# Fitting a helical minibinder to a bacterial glutaredoxin

This site on a bacterial glutaredoxin poses a problem of mixed chemistry. Its phenylalanines offer nonpolar rings, its tyrosines combine rings with hydrogen-bonding hydroxyls, and its lysines carry charges at the ends of hydrocarbon stems. A binder has to accommodate all of these on one surface.

Target sequence: MSVRIMINKPILYTFPGNKYCQILEKYIKERNLDIEIISIYNIYCSNLEKDEVKEIFKKIGTETLPILKFNNKYYSEFNEIERILSKIDN

Starting binder, 71 residues: SIDLDYAIAKLLVQNHDDDPELKPLIDELRALIRELEEAEREGADEDEIREIRAKIRALALKIIAIIKARQ

Structure prediction before any mutation:
């Protein structure tokens, strides 16, 4: 429970209107999961350069969302993301 | 390096092309994306590429502002 635990809080990168993003966001909110939900549009509008977003798109090879960052890895396959969220829910 | 303006522009076009309020802006953005792609294919100089990207960024931010205002 310590605040000194290495923070690996999962991040779900989303964009408005995507049905898969909506499904995952609804699940996270209904289950009150400790997962940060970040719209890619908000990152793009920030005053700070977001090198992480550039690295994500480079690694995936396409501009596709949703993407889950979990334990310093990125997951773009929907069923895999669902499975990980189910484990976090426990 | 990844061109973030290009990536975000592509996402906006792919995911908001059926929105009547956004349609004129999305059409303009699509045209700018094509202009950038052609300029890069033809080896246009850095100043021309930078100018097109600046137009893309300005339009993308305008579109995003409209989307966010609806939230």
């Amino acid at each position: 429970m310590s605040v000194r635990i290495m923070i690996n809080k999962p991040i779900l990168y989303t964009f408005p209107g995507n049905k898969y993003c909506q499904i995952l966001e609804k699940y996270i909110k209904e289950r009150n999961l400790d997962i940060e939900i970040i719209s890619i549009y908000n990152i793009y509008c920030s005053n700070l350069e977001k090198d992480e977003v550039k690295e994500i798109f480079k690694k995936i090879g396409t501009e596709t969302l949703p993407i889950l960052k979990f334990n310093n890895k990125y997951y773009s396959e929907f069923n895999e993301i669902e499975r990980i969220l189910s484990k976090i829910d426990n | 390096s990844i061109d973030l303006d290009y990536a975000i522009a592509k996402l906006l076009v792919q995911n908001h092309d059926d929105d009547p309020e956004l349609k004129p802006l999305i059409d303009e953005l699509r045209a700018l994306i094509r202009e950038l792609e052609e300029a890069e294919r033809e080896g246009a100089d850095e100043d021309e590429i930078r100018e097109i990207r600046a137009k893309i960024r300005a339009l993308a931010l305008k579109i995003i502002a409209i989307i966010k205002a609806r939230q």

The binder's first and third helices lie against target Y41 and Y44. Its N-terminal end reaches target K54, F57 and K58, while the far end of helix 1 meets target F15. All structures and binding effects here are computed, not measured. Each candidate is made from the reference, the best design so far, and compared with it.

## Helix 1 and the C-terminal tail

Is the starting binder improved by I8R? It appears not; predicted binding worsens greatly. Binder I8 rests against target I40 and Y44, and with arginine no reliable bound arrangement emerges. A long, charged side chain probably pays heavily for leaving water to enter this nonpolar spot.

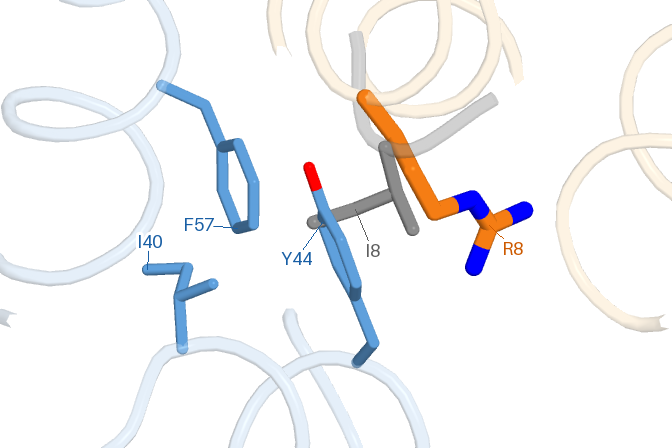
I8R beside target I40, Y44 and F57, with the old side chain gray, the new one orange and target residues blue. Only one of the repeated predictions is pictured each time, with dashes for its possible hydrogen bonds; some don't hold up in repeat predictions, and the text doesn't count them.

Is binding preserved, improved or reduced following Q71V? It is predicted to be preserved. Binder Q71, at the tip of the chain, only grazes target P16, and valine makes no lasting contact. There seems to be little to gain or lose here, and the reference keeps Q71.

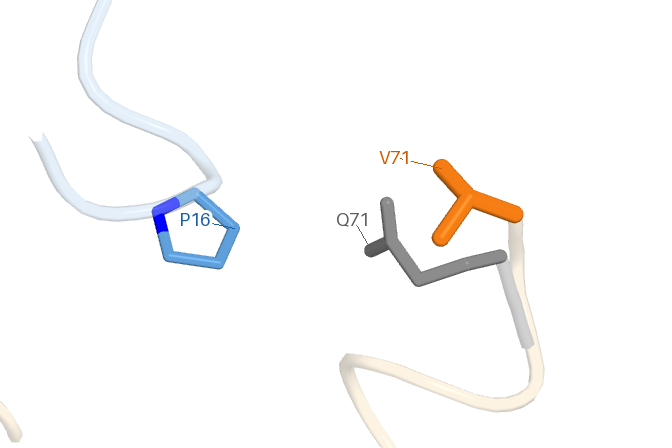
Q71V near target P16.

Would L12E make the binder hold the target any differently? Yes, far more weakly in the prediction. Binder L12 lies against target Y41, whereas the glutamate candidate has no dependable placement. The likely cost is trading a nonpolar partner for the ring for a carboxylate that prefers water.

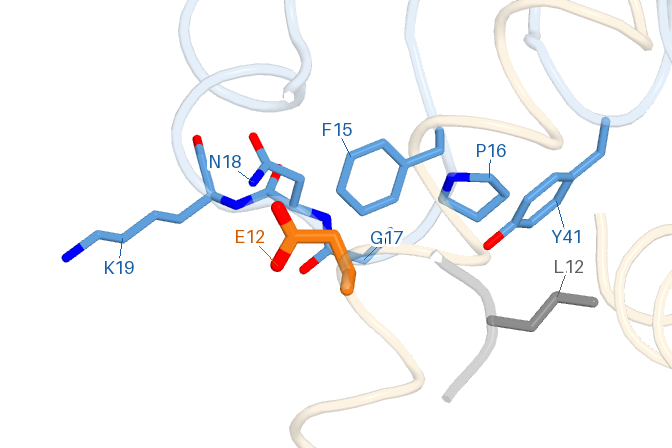
L12E laid onto the earlier design's pose, near target F15, P16, K19 and Y41.

Do L4E and D5I together improve the binder? It appears not; computed binding falls sharply. Binder L4 touches target Y44, K54 and F57, and binder D5 hydrogen-bonds to that same tyrosine. The candidate cannot be placed with confidence. Charge in a nonpolar contact, loss of the hydrogen bond, or both could be responsible.

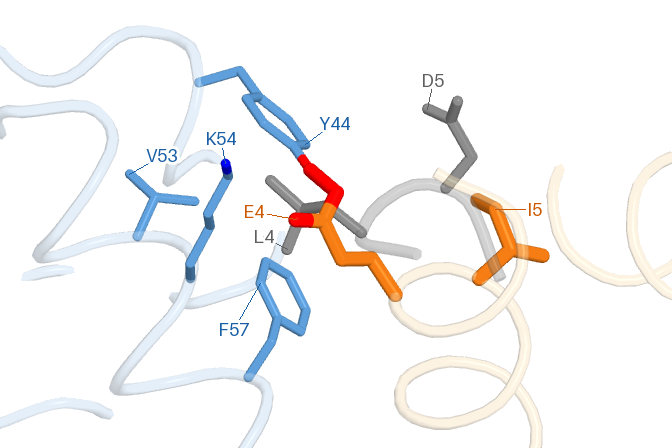
L4E and D5I beside target Y44, V53, K54 and F57.

Does I8P preserve, improve or reduce binding? It greatly reduces predicted binding. The contacts of binder I8 with target I40 and Y44 give way to an uncertain complex. Proline lacks the backbone NH that a helix uses for hydrogen bonding, so it may distort helix 1 as well as remove packing.

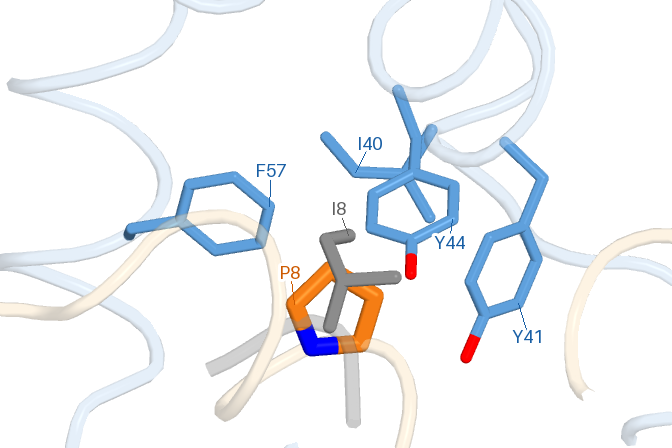
I8P beside target I40, Y41, Y44 and F57.

Would the binder behave any differently with I8W? Yes, it is expected to bind much more weakly. Tryptophan is hydrophobic, yet no well-defined arrangement replaces isoleucine's fit against target I40 and Y44. Taken with arginine and proline, this suggests that binder position 8 needs a particular shape as well as nonpolar character.

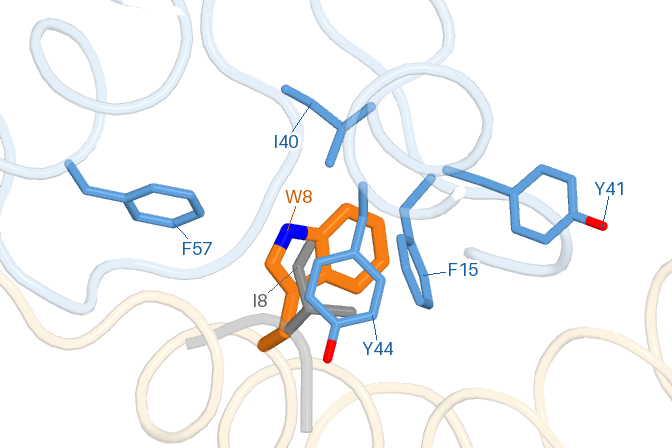
I8W among target F15, I40, Y41, Y44 and F57.

## Around target Y44

Is the binder improved by D5F? It appears not; modelled binding worsens. Binder D5 both touches and hydrogen-bonds to target Y44, and phenylalanine leaves the binder's placement uncertain. With L4 intact this time, the result suggests that aspartate's polar contact matters in itself and that a ring cannot stand in for it.

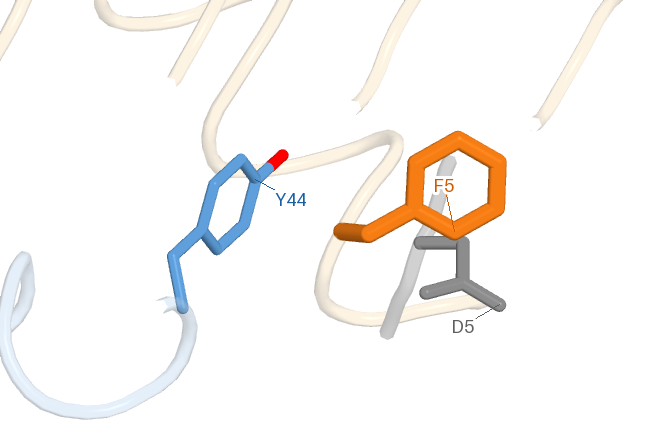
D5F beside target Y44.

Is binding preserved, improved or reduced after R57K? It is preserved, by prediction. Binder R57, on helix 3, leans on target Y44 and hydrogen-bonds to it. Lysine gives up both interactions and sits near the like charge of target K50, while binder L4 gains contact with K50. These contacts do not readily explain the neutral result. The reference keeps R57.

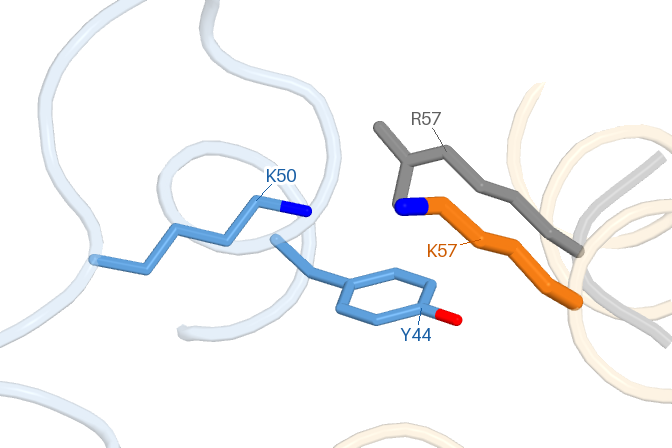
R57K near target Y44 and K50.

Would L4I change how the binder holds the target? Yes, it is predicted to bind more strongly, and it becomes the reference. Isoleucine keeps target Y44 and F57 and reaches L48 in place of K54. Elsewhere, binder I2 trades target K54 for F57, binder I8 gains target Y41, and binder R57 stops resting on target Y44. Moving the side chain's branch closer to the backbone may fit this nonpolar patch better.

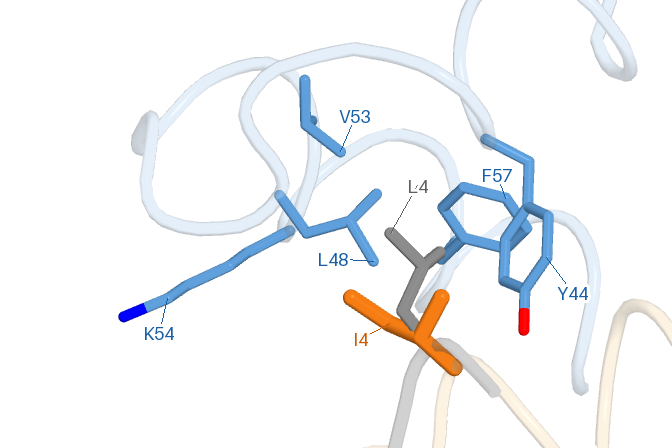
L4I among target Y44, L48, V53, K54 and F57.

## Around target Y41 and F15

Is this binder improved by I67Q? It appears not; predicted binding weakens. In the reference, binder I67 on helix 3 only brushes target Y41, and glutamine finds no consistent partner. So light a contact hardly explains the loss, although isoleucine may help shelter the edge of the interface.

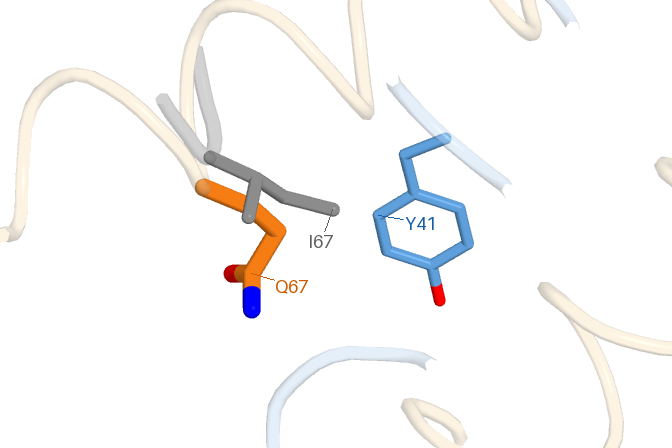
I67Q near target Y41.

Does L12Y leave binding preserved, improved or reduced? Greatly reduced, as computed. Tyrosine keeps leucine's contact with target Y41 and adds F15, but the binder shifts. Binder A7 gains target F57 and E63, and binder L11 gains target L65. Meanwhile binder I2 loses target K58, and binder I4 loses target Y44 and L48. The larger ring seems to buy new contacts at the expense of better ones.

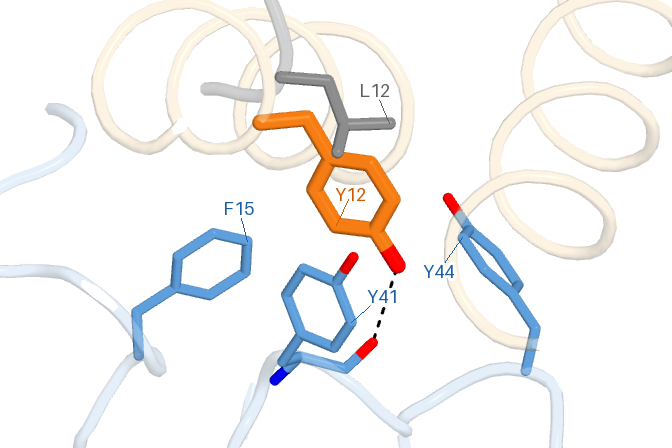
L12Y beside target F15, Y41 and Y44.

Would N15V make any difference to binding? Yes, predicted binding is stronger, and V15 joins I4 in the reference. Both asparagine and valine at this helix 1 position touch target F15, so the partner is unchanged. A nonpolar side chain probably suits the phenyl ring better than an amide, which must shed water to lie there.

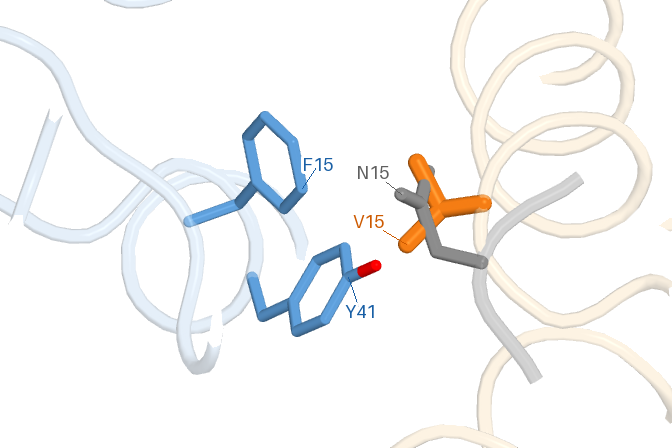
N15V beside target F15 and Y41.

Is the binder improved by I8V with I64V? It appears not; expected binding drops steeply. Binder position 8 keeps target Y44 and F57 but loses Y41, while binder position 64 keeps target Y41 and exchanges Y44 for C45. Binder I2 also loses target F57, and binder I4 loses target K54, which it touches in this reference. Trimming a carbon from each side chain may loosen the central packing, though neither substitution can be blamed alone.

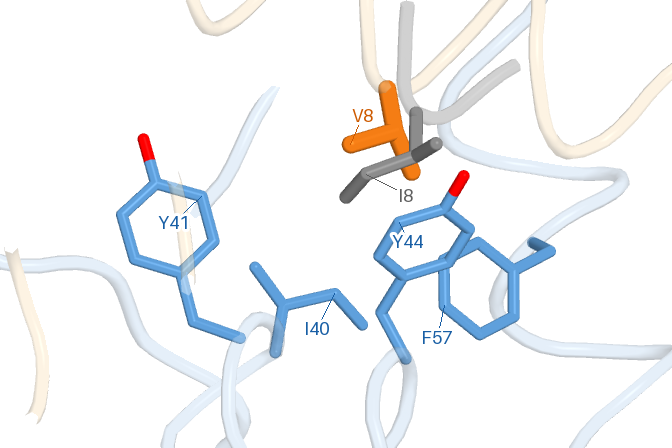
I8V among target I40, Y41, Y44 and F57.

Is binding preserved, improved or reduced following L12R? It is predicted to be severely reduced. Where binder L12 covers target Y41, arginine yields no trustworthy arrangement. Both charges and a larger ring have now fared badly here, which points to a need for a medium-sized aliphatic side chain.

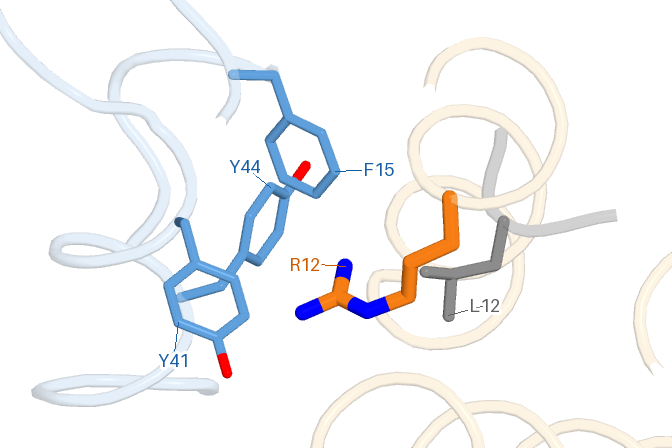
L12R beside target F15, Y41 and Y44.

## The ends of helix 1 and the neighbouring helix 3

Would I2Y with V15F bind any differently from the reference? Yes, more weakly in the model. Binder I2, in the N-terminal loop, touches target K54, F57 and K58. Tyrosine there loses K54 but adds a hydrogen bond to the backbone of F57. The binder's new phenylalanine still meets target F15. Either ring may be too bulky, and the added hydrogen bond does not rescue the pair.

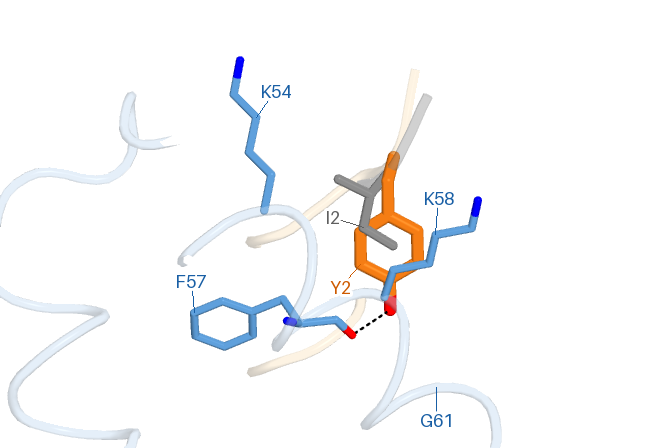
I2Y beside target K54, F57, K58 and G61.

Do I4L and L61K improve this binder? It appears not; computed binding declines. Leucine at binder position 4 keeps target K54 and F57 but loses Y44 and L48. Binder position 61 moves from target Y44 to C45, binder I64 also gains C45, and binder A60 loses target Y44. Thinner cover around that tyrosine is a plausible cause. Since I4L undoes an earlier gain, the lysine's own effect is unclear.

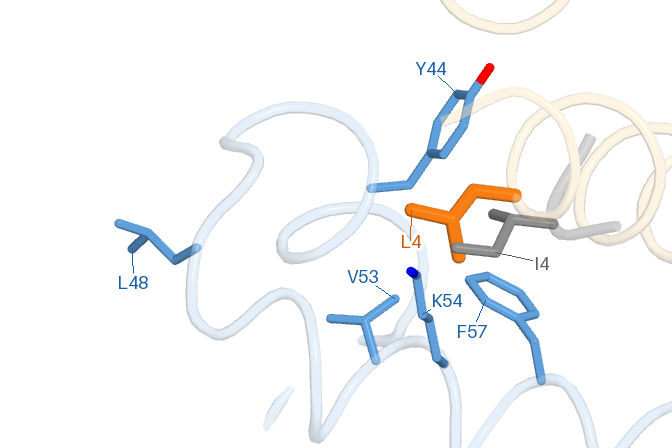
I4L among target Y44, L48, V53, K54 and F57.

Does H16M preserve, improve or reduce binding? It reduces predicted binding by a large margin. Binder H16 hydrogen-bonds to target Y41, while methionine makes no stable contact. Binder A7 and L11 gain target F57 and F15 respectively, but binder I4 loses target K54 and binder A60 loses target Y44. Histidine's directional bond may help keep the whole interface aligned.

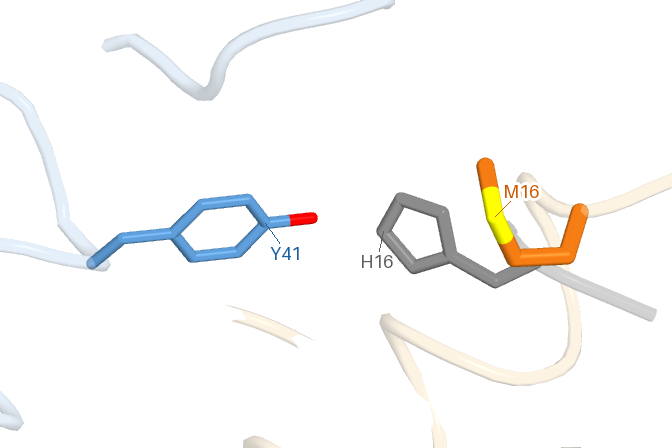
H16M near target Y41.

Would I2V with I63M alter binding? Yes, this candidate is predicted to bind more strongly, and it becomes the reference. Binder V2 touches target K54, F57 and K58 just as isoleucine does, and binder position 63 has no persistent target contact before or after. Binder H16 now rests against target Y41 as well as hydrogen-bonding to it. A subtle improvement in seating is possible, but the contacts explain little and neither substitution earns separate credit.

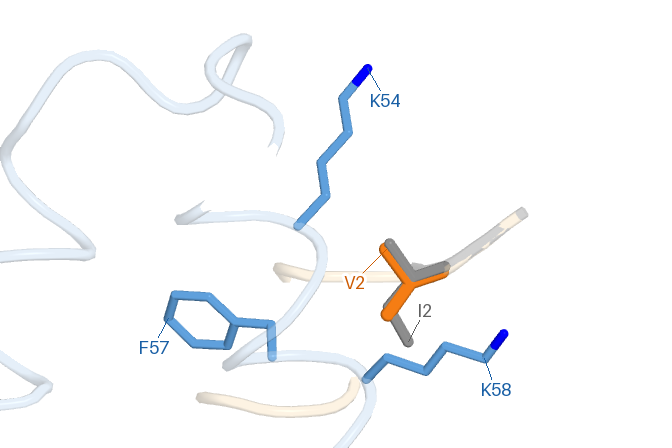
I2V beside target K54, F57 and K58.

## The whole interface

The best design carries I2V, L4I, N15V and I63M. It is predicted to bind far better than the starting binder, with a confidently modelled interface.

Final sequence: SVDIDYAIAKLLVQVHDDDPELKPLIDELRALIRELEEAEREGADEDEIREIRAKIRALALKMIAIIKARQ

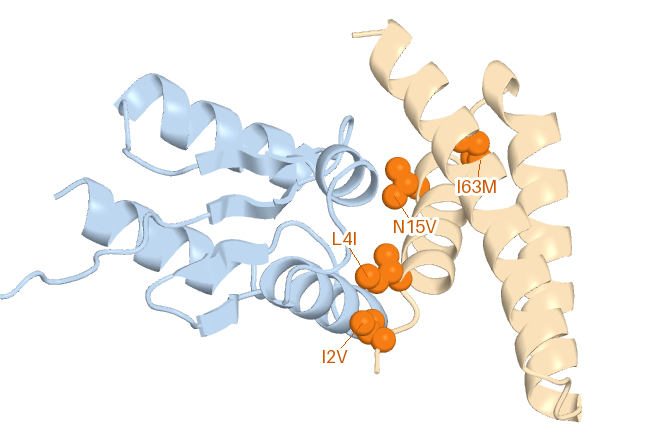
The final complex, with the target pale blue, the binder pale orange and the side chains that differ from the start as orange spheres.

The predictions favor closely fitted aliphatic side chains around target Y41, Y44 and F57: isoleucine at binder positions 4 and 8, and leucine at 12. On helix 3, binder A60, L61, I64 and I67 complete the cover of the tyrosines, although only I67 is tested alone. At the edges, valine at binder position 15 suits target F15, and valine at position 2 does well in combination with M63.

They also favor keeping two polar partners for the tyrosines, binder H16 for target Y41 and binder D5 for target Y44. Binder K68 hydrogen-bonds to target N42 but is untested, while binder positions 57 and 71 tolerate the substitutions tried.

The predictions argue against charges or large rings at binder positions 8 and 12, proline at 8, shrinking 8 and 64 together, and nonpolar replacements for D5 or H16. On this target, side chains of matching size and polarity are expected to help more than larger ones that simply add contacts.